The starting design is an antibody Fv that sits across a helical, largely basic surface of a pentatricopeptide repeat-containing protein from Populus.

Target: MFKWSKEITPSQVERLLIRTLKDLHKAKIIFDSASAEYSNGVRHDHTMFGLVISKLVSTNESRPAEDMLNRMREGKCRIAEEIFLSICRGYGCVRVPLDAIRIFHKMKDFRCKPTDKSYIIVFAILVEENQ

Starting design: VH: EVQLVESGGGLVKPGGSLKLSCAASGFTSSYAYESWVRQTPEKRLEWVAMIIYGSGSIYYPDSVKGRFTISRDNAKNTLYLQMSSLRSEDTAMYYCAREDVVNDKEYWGQGTLVTVSA VL: DIQMTQSPASQSASLGESVTITCLASQTVNDMLAWYQQKPGKSPQLLIYAADNLDDGVPSRFSGSGSGTKFSFKISSLQAEDFVSYYCQQDFDDPLTFGGGTKLEIK

Structure prediction before any mutation:
């Protein structure tokens, strides 16, 4: 069972996550445990979520990365375009372009306005699949 | 290929200052744990500064707090350690180290020697 | 600060033998304990992270165990290149701290 010392801060949790992301199961335990141990009003920020999402995508775990989007929404955390695009690329890499398109359309549901970058990335995924 | 190269070490008198550099090449990740670790003549290893690329979170142990400052130049992909009010006990080989989130690898430089002597 | 007490400070052994190095933490570090190897004139290199996970490319003769405050590092079937220095490090709480090191010498 993971045991925290007395007080924890988001920066201490961030450091621990970076050092444990080699083991995603442990990293998730630390991430969730810290959420329960924070003082009132303290929450994971967008950097913390971006860190975990970046790792999940790099290991081809795009569905779990997508679940982190829902957690960000529930925590009212601002979601940057690059987070959506990271997940889109993840679905492109595992050859599931319909899910990449679905994530692109989800940007509107999270009030994230796509830029030219979004259209370029989605187009590249679709072209690769028509080969 | 991934490389970390330290520079800026040398001989300095007590109370003096030095700025160490760690030039990084071959890295593409935007999230990394970067640190300075020193090794004394007695071969003791001491962590002396940490910065997280991405958030900018910084930490120092009490032994150097107020005297050492870690920083980075993201455009040059270079990590710095500004040392001031140097003491003889700061004499050590100084290494930079970096752990990338995506690469799952911990990289160390070759070290740069700092000698603090009258 | 979490103090790491590493023992022994030095150890002699012969090729093919096994050795065990221990680290004691002054308070729990969970399993956030790493083992480093340092060859003469070189920087430390990570061998084991999270108490018992071998880093990529590390030979299987190296192993780690423990949790909480007591940790062990074992080298089985010692090779000539293993007679160098070893350090534990806790990476649970700031400041990150190292054990005092163990120099392994050939008999």
């Amino acid at each position: 069972m993971f045991k925290w010392s007395k007080e924890i801060t988001p920066s201490q949790v961030e450091r621990l996550l970076i050092r444990t992301l080699k083991d995603l199961h442990k990293a998730k335990i630390i991430f969730d445990s810290a959420s329960a141990e924070y003082s009132n009003g303290v929450r994971h920020d967008h950097t913390m979520f971006g860190l975990v999402i970046s790792k999940l995508v790099s290991t081809n775990e795009s569905r779990p990365a997508e679940d982190m989007l829902n957690r960000m929404r529930e925590g009212k955390c601002r979601i940057a375009e690059e987070i959506f695009l990271s997940i889109c690329r993840g679905y492109g890499c595992v050859r599931v372009p319909l899910d990449a398109i679905r994530i692109f359309h989800k940007m509107k549901d999270f009030r994230c306005k796509p830029t030219d970058k979004s259209y370029i990335i989605v187009f590249a995924i679709l072209v690769e699949e028509n080969q | 290929e991934v490389q970390l190269v330290e520079s800026g070490g040398g001989l300095v008198k007590p109370g003096g200052s030095l700025k160490l550099s760690c030039a990084a090449s071959g890295f593409t990740s935007s999230y990394a744990y970067e640190s300075w670790v020193r090794q004394t003549p007695e071969k003791r290893l001491e962590w002396v500064a940490m910065i997280i690329y991405g958030s900018g979170s910084i930490y120092y142990p009490d032994s150097v707090k107020g005297r050492f400052t870690i920083s980075r130049d993201n455009a040059k992909n270079t990590l710095y350690l500004q040392m001031s009010s140097l003491r003889s006990e700061d004499t050590a080989m100084y290494y930079c180290a970096r752990e990338d989130v995506v690469n799952d690898k911990e990289y160390w430089g070759q070290g740069t020697l700092v000698t603090v002597s009258a | 600060d979490i103090q790491m007490t590493q023992s022994p400070a030095s150890q002699s052994a012969s090729l093919g033998e096994s050795v065990t190095i221990t680290c004691l933490a002054s308070q729990t570090v969970n399993d956030m304990l790493a083992w480093y190897q340092q060859k003469p004139g070189k920087s430390p290199q990570l061998l084991i992270y999270a108490a018992d996970n071998l880093d990529d490319g590390v030979p299987s003769r190296f192993s780690g165990s423990g949790s909480g405050t007591k940790f062990s590092f074992k080298i089985s079937s010692l090779q000539a290149e293993d007679f160098v220095s070893y350090y534990c490090q806790q990476d649970f709480d700031d400041p990150l701290t190292f054990g005092g090191g163990t120099k392994l010498e050939i008999k």

Binder residues carry a VH or VL label and are numbered sequentially along each chain; unlabelled residues belong to the target. Every structure and binding effect here is a computed guess, not a measurement.

VH Y31 rests against T47 and L51, while VH Y33 and VH V101 meet I18. VL N30 and VL F92 hold the target's N-terminal stretch around F2, and acidic binder side chains pair with R15, R19, K22, K26 and K55.

If VH Y31A + VL N30E is tested, it should come out behind the starting design. No reliable pose emerges. Alanine removes the ring lying against T47 and L51, and glutamate may disrupt the hydrogen bond to K3's backbone, so either could be responsible.

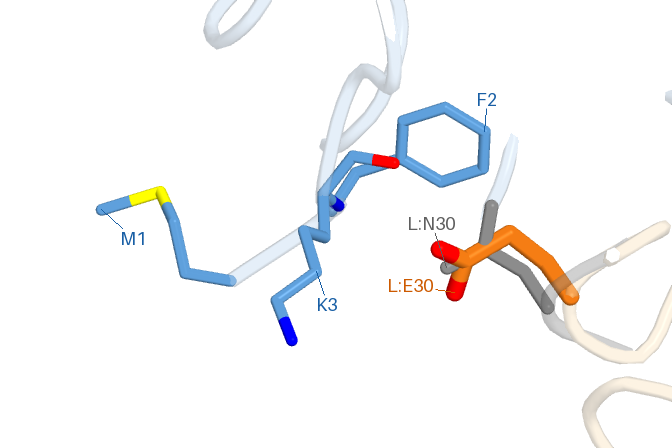
VL N30E near M1, F2 and K3, with the old side chain gray, the new one orange and target residues blue. Only one of the repeated predictions is pictured each time, with dashes for its possible hydrogen bonds; only those that persist from model to model count as bonds in the text.

For VL N30Y + VL L96G, predicted binding is far lower, and the pose is uncertain. Tyrosine may be too bulky beside F2 and K3, while glycine could loosen a loop that grazes R15 and R19.

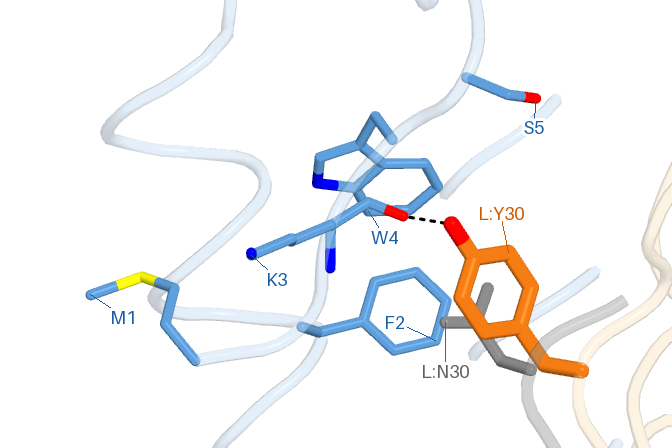
VL N30Y beside target residues M1 through S5.

The VH V101L + VL N30Y candidate is also expected to bind far worse, with no settled pose. Leucine might crowd the valine's place against I18, L21 and K55, though the recurring tyrosine is also a suspect.

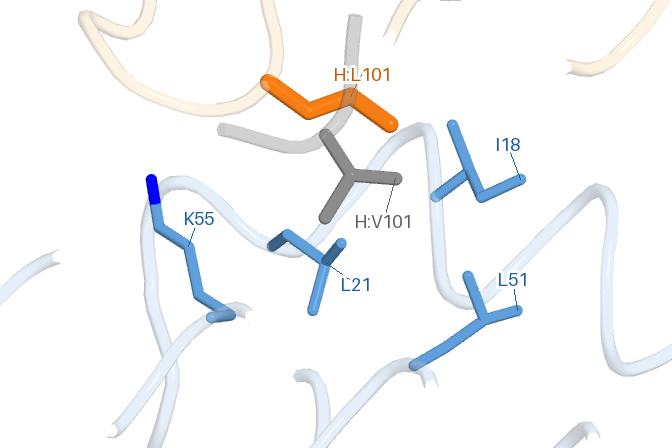
VH V101L among I18, L21, L51 and K55.

With VL D91E, the binder is predicted to hold the target more tightly. The backbone hydrogen bond to R15 and salt bridge to R19 persist, while R19 gains contacts with VH E99, VL Y36 and VL Y49. The longer side chain may let that arginine settle between the two chains. This becomes the best design so far.

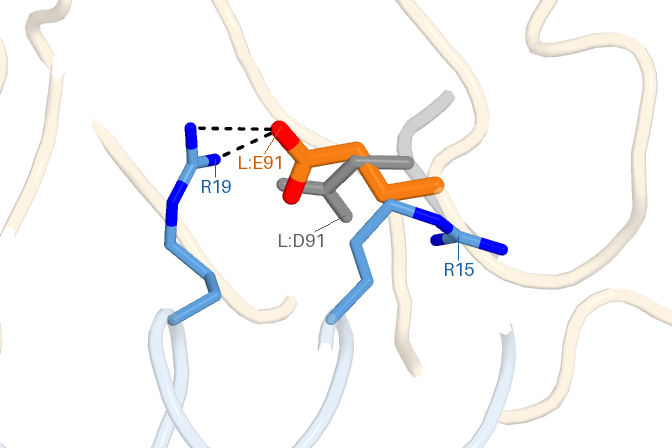
VL D91E with R15 and R19.

Adding VH D104E + VL Y49K + VL N53K + VL L96W should put the design far behind that one. There is no dependable pose to inspect, but new lysines near R19, K22 and K26 could repel, and tryptophan could crowd R15.

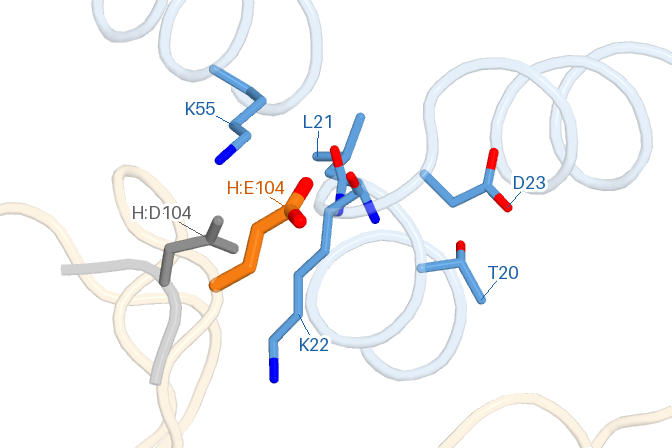
VH D104E laid onto the earlier pose, near K22 and K55.

For VH D104E + VL N30D, modelled binding is lower. The glutamate keeps the K55 salt bridge but leaves K22. The aspartate gives up F2 and K3 to pair with K26, apparently a poor exchange, though the two effects cannot be separated.

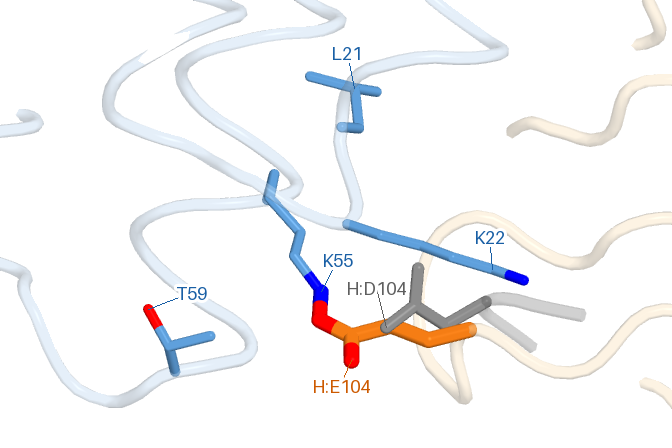
VH D104E with L21, K22, K55 and T59.

The VL F92D candidate is predicted to bind far worse and finds no clear pose. Phenylalanine nestles against F2 and W4, greasy neighbours that probably suit a small, charged side chain badly.

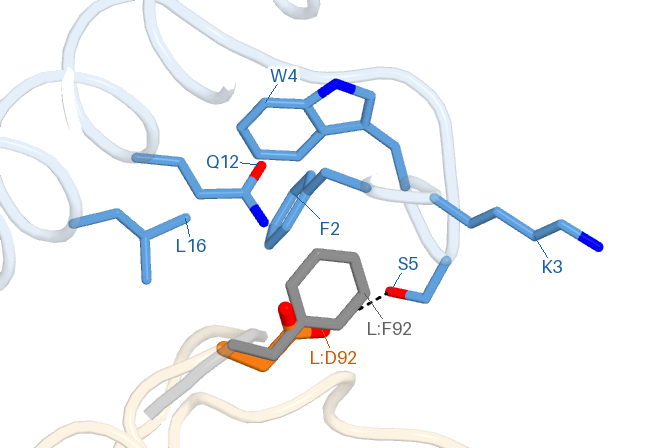
VL F92D near F2, W4, Q12 and L16.

As for VH Y31W + VH I52N + VH S55E + VL N30L, expect a looser hold. The pose shifts: VH 52 and VH 55 both leave E14, the latter for H46, and the tryptophan misses L51. The leucine touches W4 but cannot replace the hydrogen bond to K3. No single substitution can be blamed.

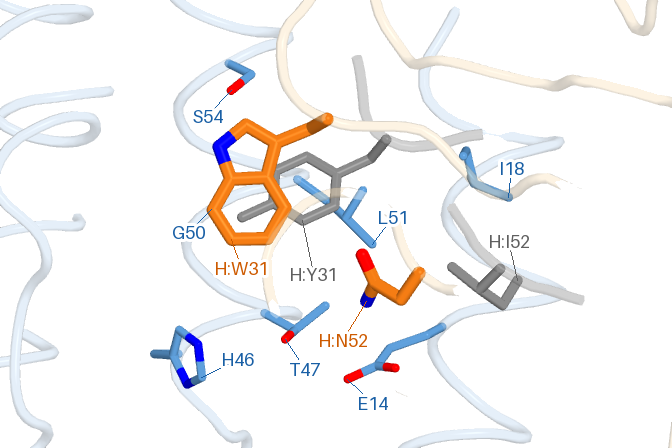
VH Y31W + VH I52N near E14, T47 and L51.

If VH Y31N + VH M50T + VH S55T + VL D93E is tested, it should trail the best design so far. Again the pose moves. VH 31 loses its packing, VH 55 its hydrogen bond to E14, and VL 93 its links to K6 and Q12. VH 50 has no stable contact before or after.

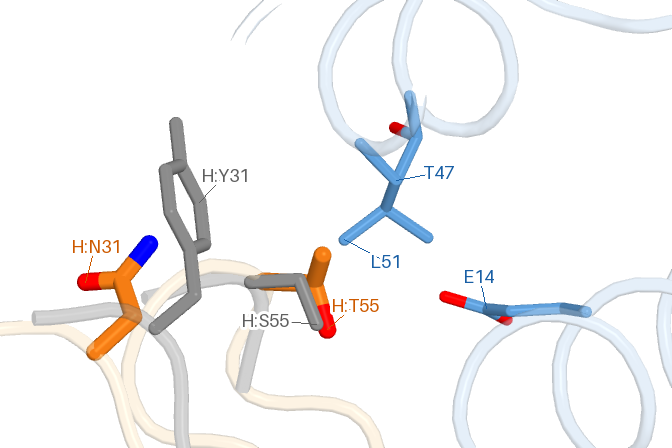
VH Y31N + VH S55T near E14, T47 and L51, with the old binder overlaid on the new pose.

For VL E91M, predicted binding is about steady. R19 loses its salt bridges to VL 91 and VH E99 but gains hydrogen bonds with the methionine's backbone and VH Y33. Length may therefore matter more than charge here. The glutamate stays.

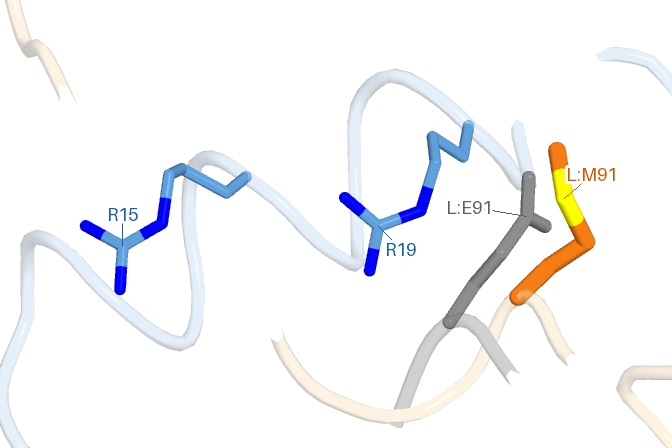
VL E91M with R15 and R19.

The VL F92Y candidate is expected to bind far worse, with no trustworthy pose. Only a hydroxyl is added, which suggests that the spot against F2 and W4 tolerates little extra length or polarity.

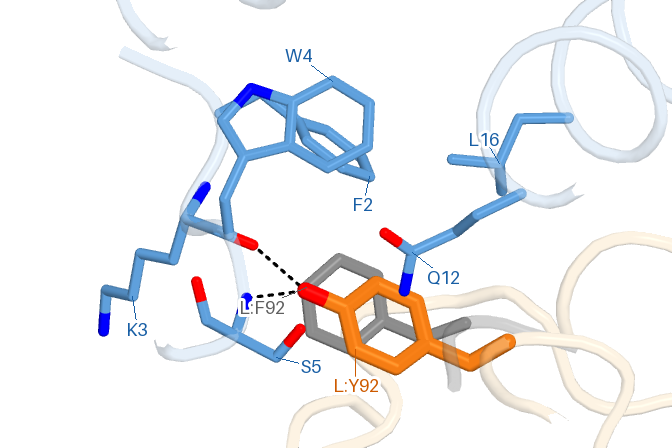
VL F92Y near F2, W4, Q12 and L16.

With VH K105Y + VL D31K + VL D52L + VL D93E, the modelled grip is looser. VL 93 keeps its salt bridge to K6, and VH 105 still only brushes K22. VL 31 and VL 52 both lose their salt bridges to K26, a plausible source of the decline.

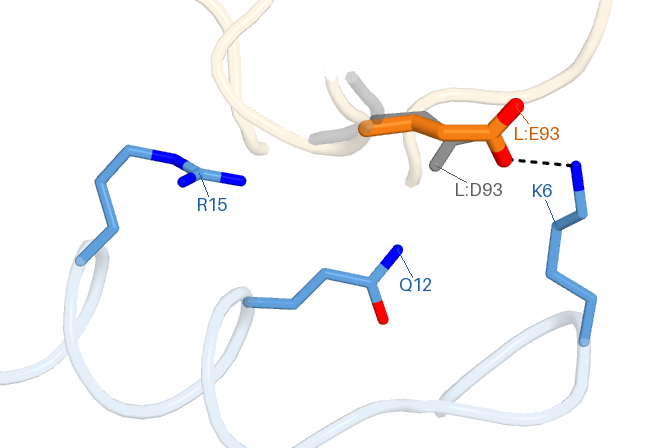
VL D93E near K6, Q12 and R15, with the old binder overlaid on the new pose.

On its own, VL N30I should land far behind the best design so far. The pose is unresolved, but isoleucine lacks the amide that hydrogen-bonds to K3's backbone, and hydrophobic contact with F2 seems to be no substitute.

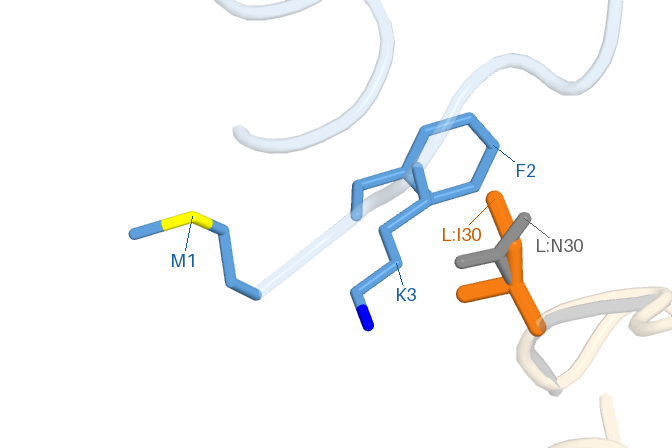
VL N30I laid onto the earlier pose, beside M1, F2 and K3.

For VH E99F + VL D94E, predicted binding is higher. VH 99 trades salt bridges with R19 and K22 for packing against I18, which VH Y31 now touches too. VL 94 keeps its salt bridge to R15. Covering the hydrophobic I18 may outweigh the lost charge pairs, though neither substitution is tested alone. Both carry forward.

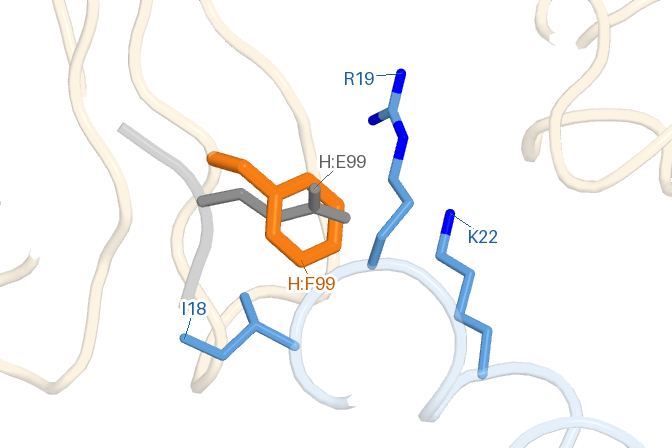
VH E99F with I18, R19 and K22.

The VH S30I + VH G54R + VH V102E + VL F92L candidate is predicted to bind better still. Where glycine makes no lasting contact, arginine forms salt bridges with E14 and D45 and hydrogen-bonds to T47. Leucine gives up W4 and L16 but keeps F2 and the backbone hydrogen bonds to Q12 and R15. The other two make no stable target contact. Arginine looks the likeliest contributor, and all four carry forward.

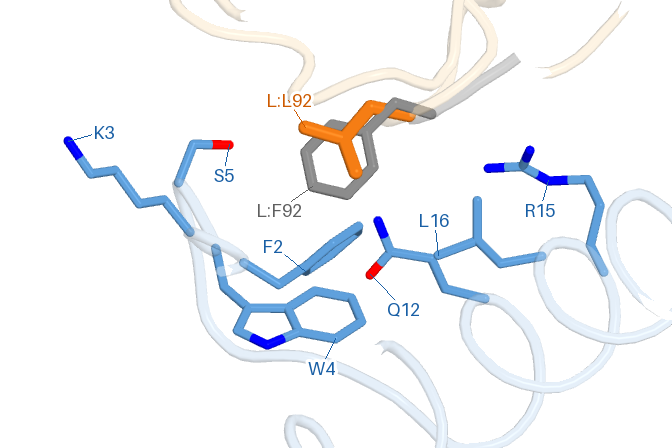
VL F92L near F2, W4, Q12, R15 and L16.

With VH R54H on this new binder, expect a looser hold. Histidine still touches E14 and T47 but loses both salt bridges and the hydrogen bond, suggesting that arginine's charge and reach matter.

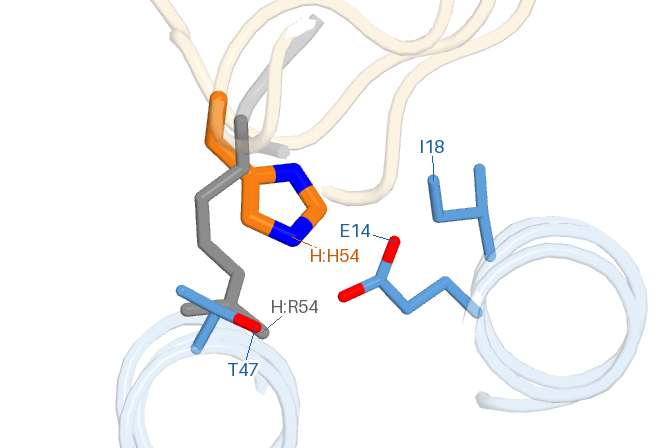
VH R54H near E14, I18 and T47, with the old binder overlaid on the new pose.

If VH Y33R + VH R54S + VL N30D + VL E91D is tested, it should fall far behind the best design so far. The new arginine sits close to R15 and R19, where repulsion is likely. Serine hydrogen-bonds to E14 but forms no salt bridge, and VL 30 loses K3. Salt bridges from VL D91 to R15 and R19 apparently cannot compensate.

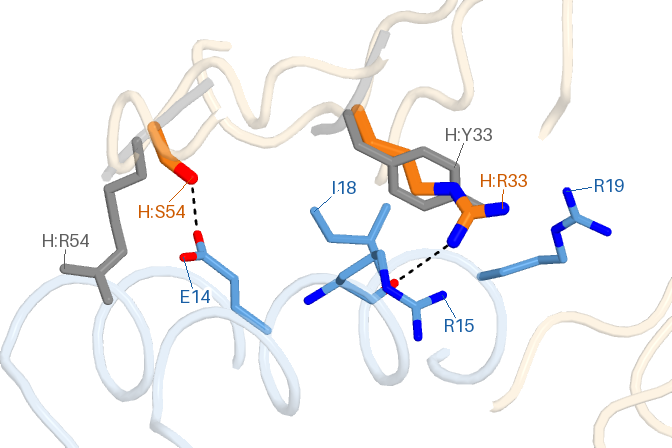
VH Y33R + VH R54S near E14, R15, I18 and R19, with the old binder overlaid on the new pose.

The best design overall carries VH S30I + VH G54R + VH E99F + VH V102E + VL D91E + VL F92L + VL D94E. It is predicted to bind far better than the start, with a confidently modelled interface.

Final design: VH: EVQLVESGGGLVKPGGSLKLSCAASGFTSIYAYESWVRQTPEKRLEWVAMIIYRSGSIYYPDSVKGRFTISRDNAKNTLYLQMSSLRSEDTAMYYCARFDVENDKEYWGQGTLVTVSA VL: DIQMTQSPASQSASLGESVTITCLASQTVNDMLAWYQQKPGKSPQLLIYAADNLDDGVPSRFSGSGSGTKFSFKISSLQAEDFVSYYCQQELDEPLTFGGGTKLEIK

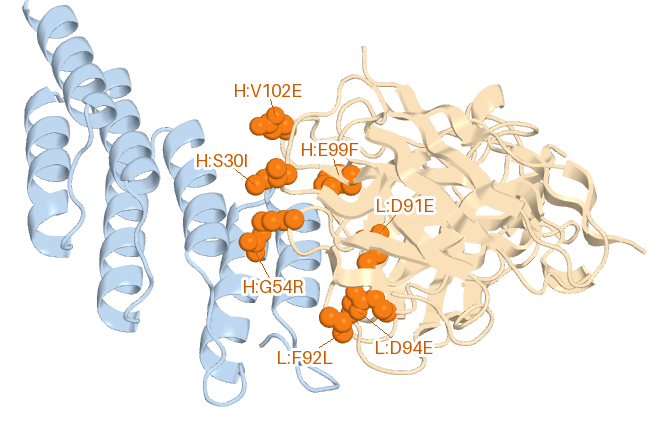
The final complex, with the target pale blue, the binder pale orange and side chains changed from the start as orange spheres.

The predictions favor a binder that matches this target patch by patch. Around I18 and L51, that means hydrophobic side chains: VH Y31, VH Y33, VH F99 and VH V101. The acidic E14 and D45 suit a long, positive residue at VH 54. The basic residues meet acids, with VL E94 at R15, VH E106 at R19, VH D104 at K22 and VL D52 at K26. Beside R19, VL 91 appears to prefer length, with glutamate and methionine faring alike.

At the target's N-terminus, the predictions favor asparagine at VL 30, since every candidate replacing it falls behind, and a nonpolar phenylalanine or leucine at VL 92. They argue against aspartate or tyrosine at VL 92 and, less directly, against removing the acids around K26 or placing positive charge near R15, R19 and K22.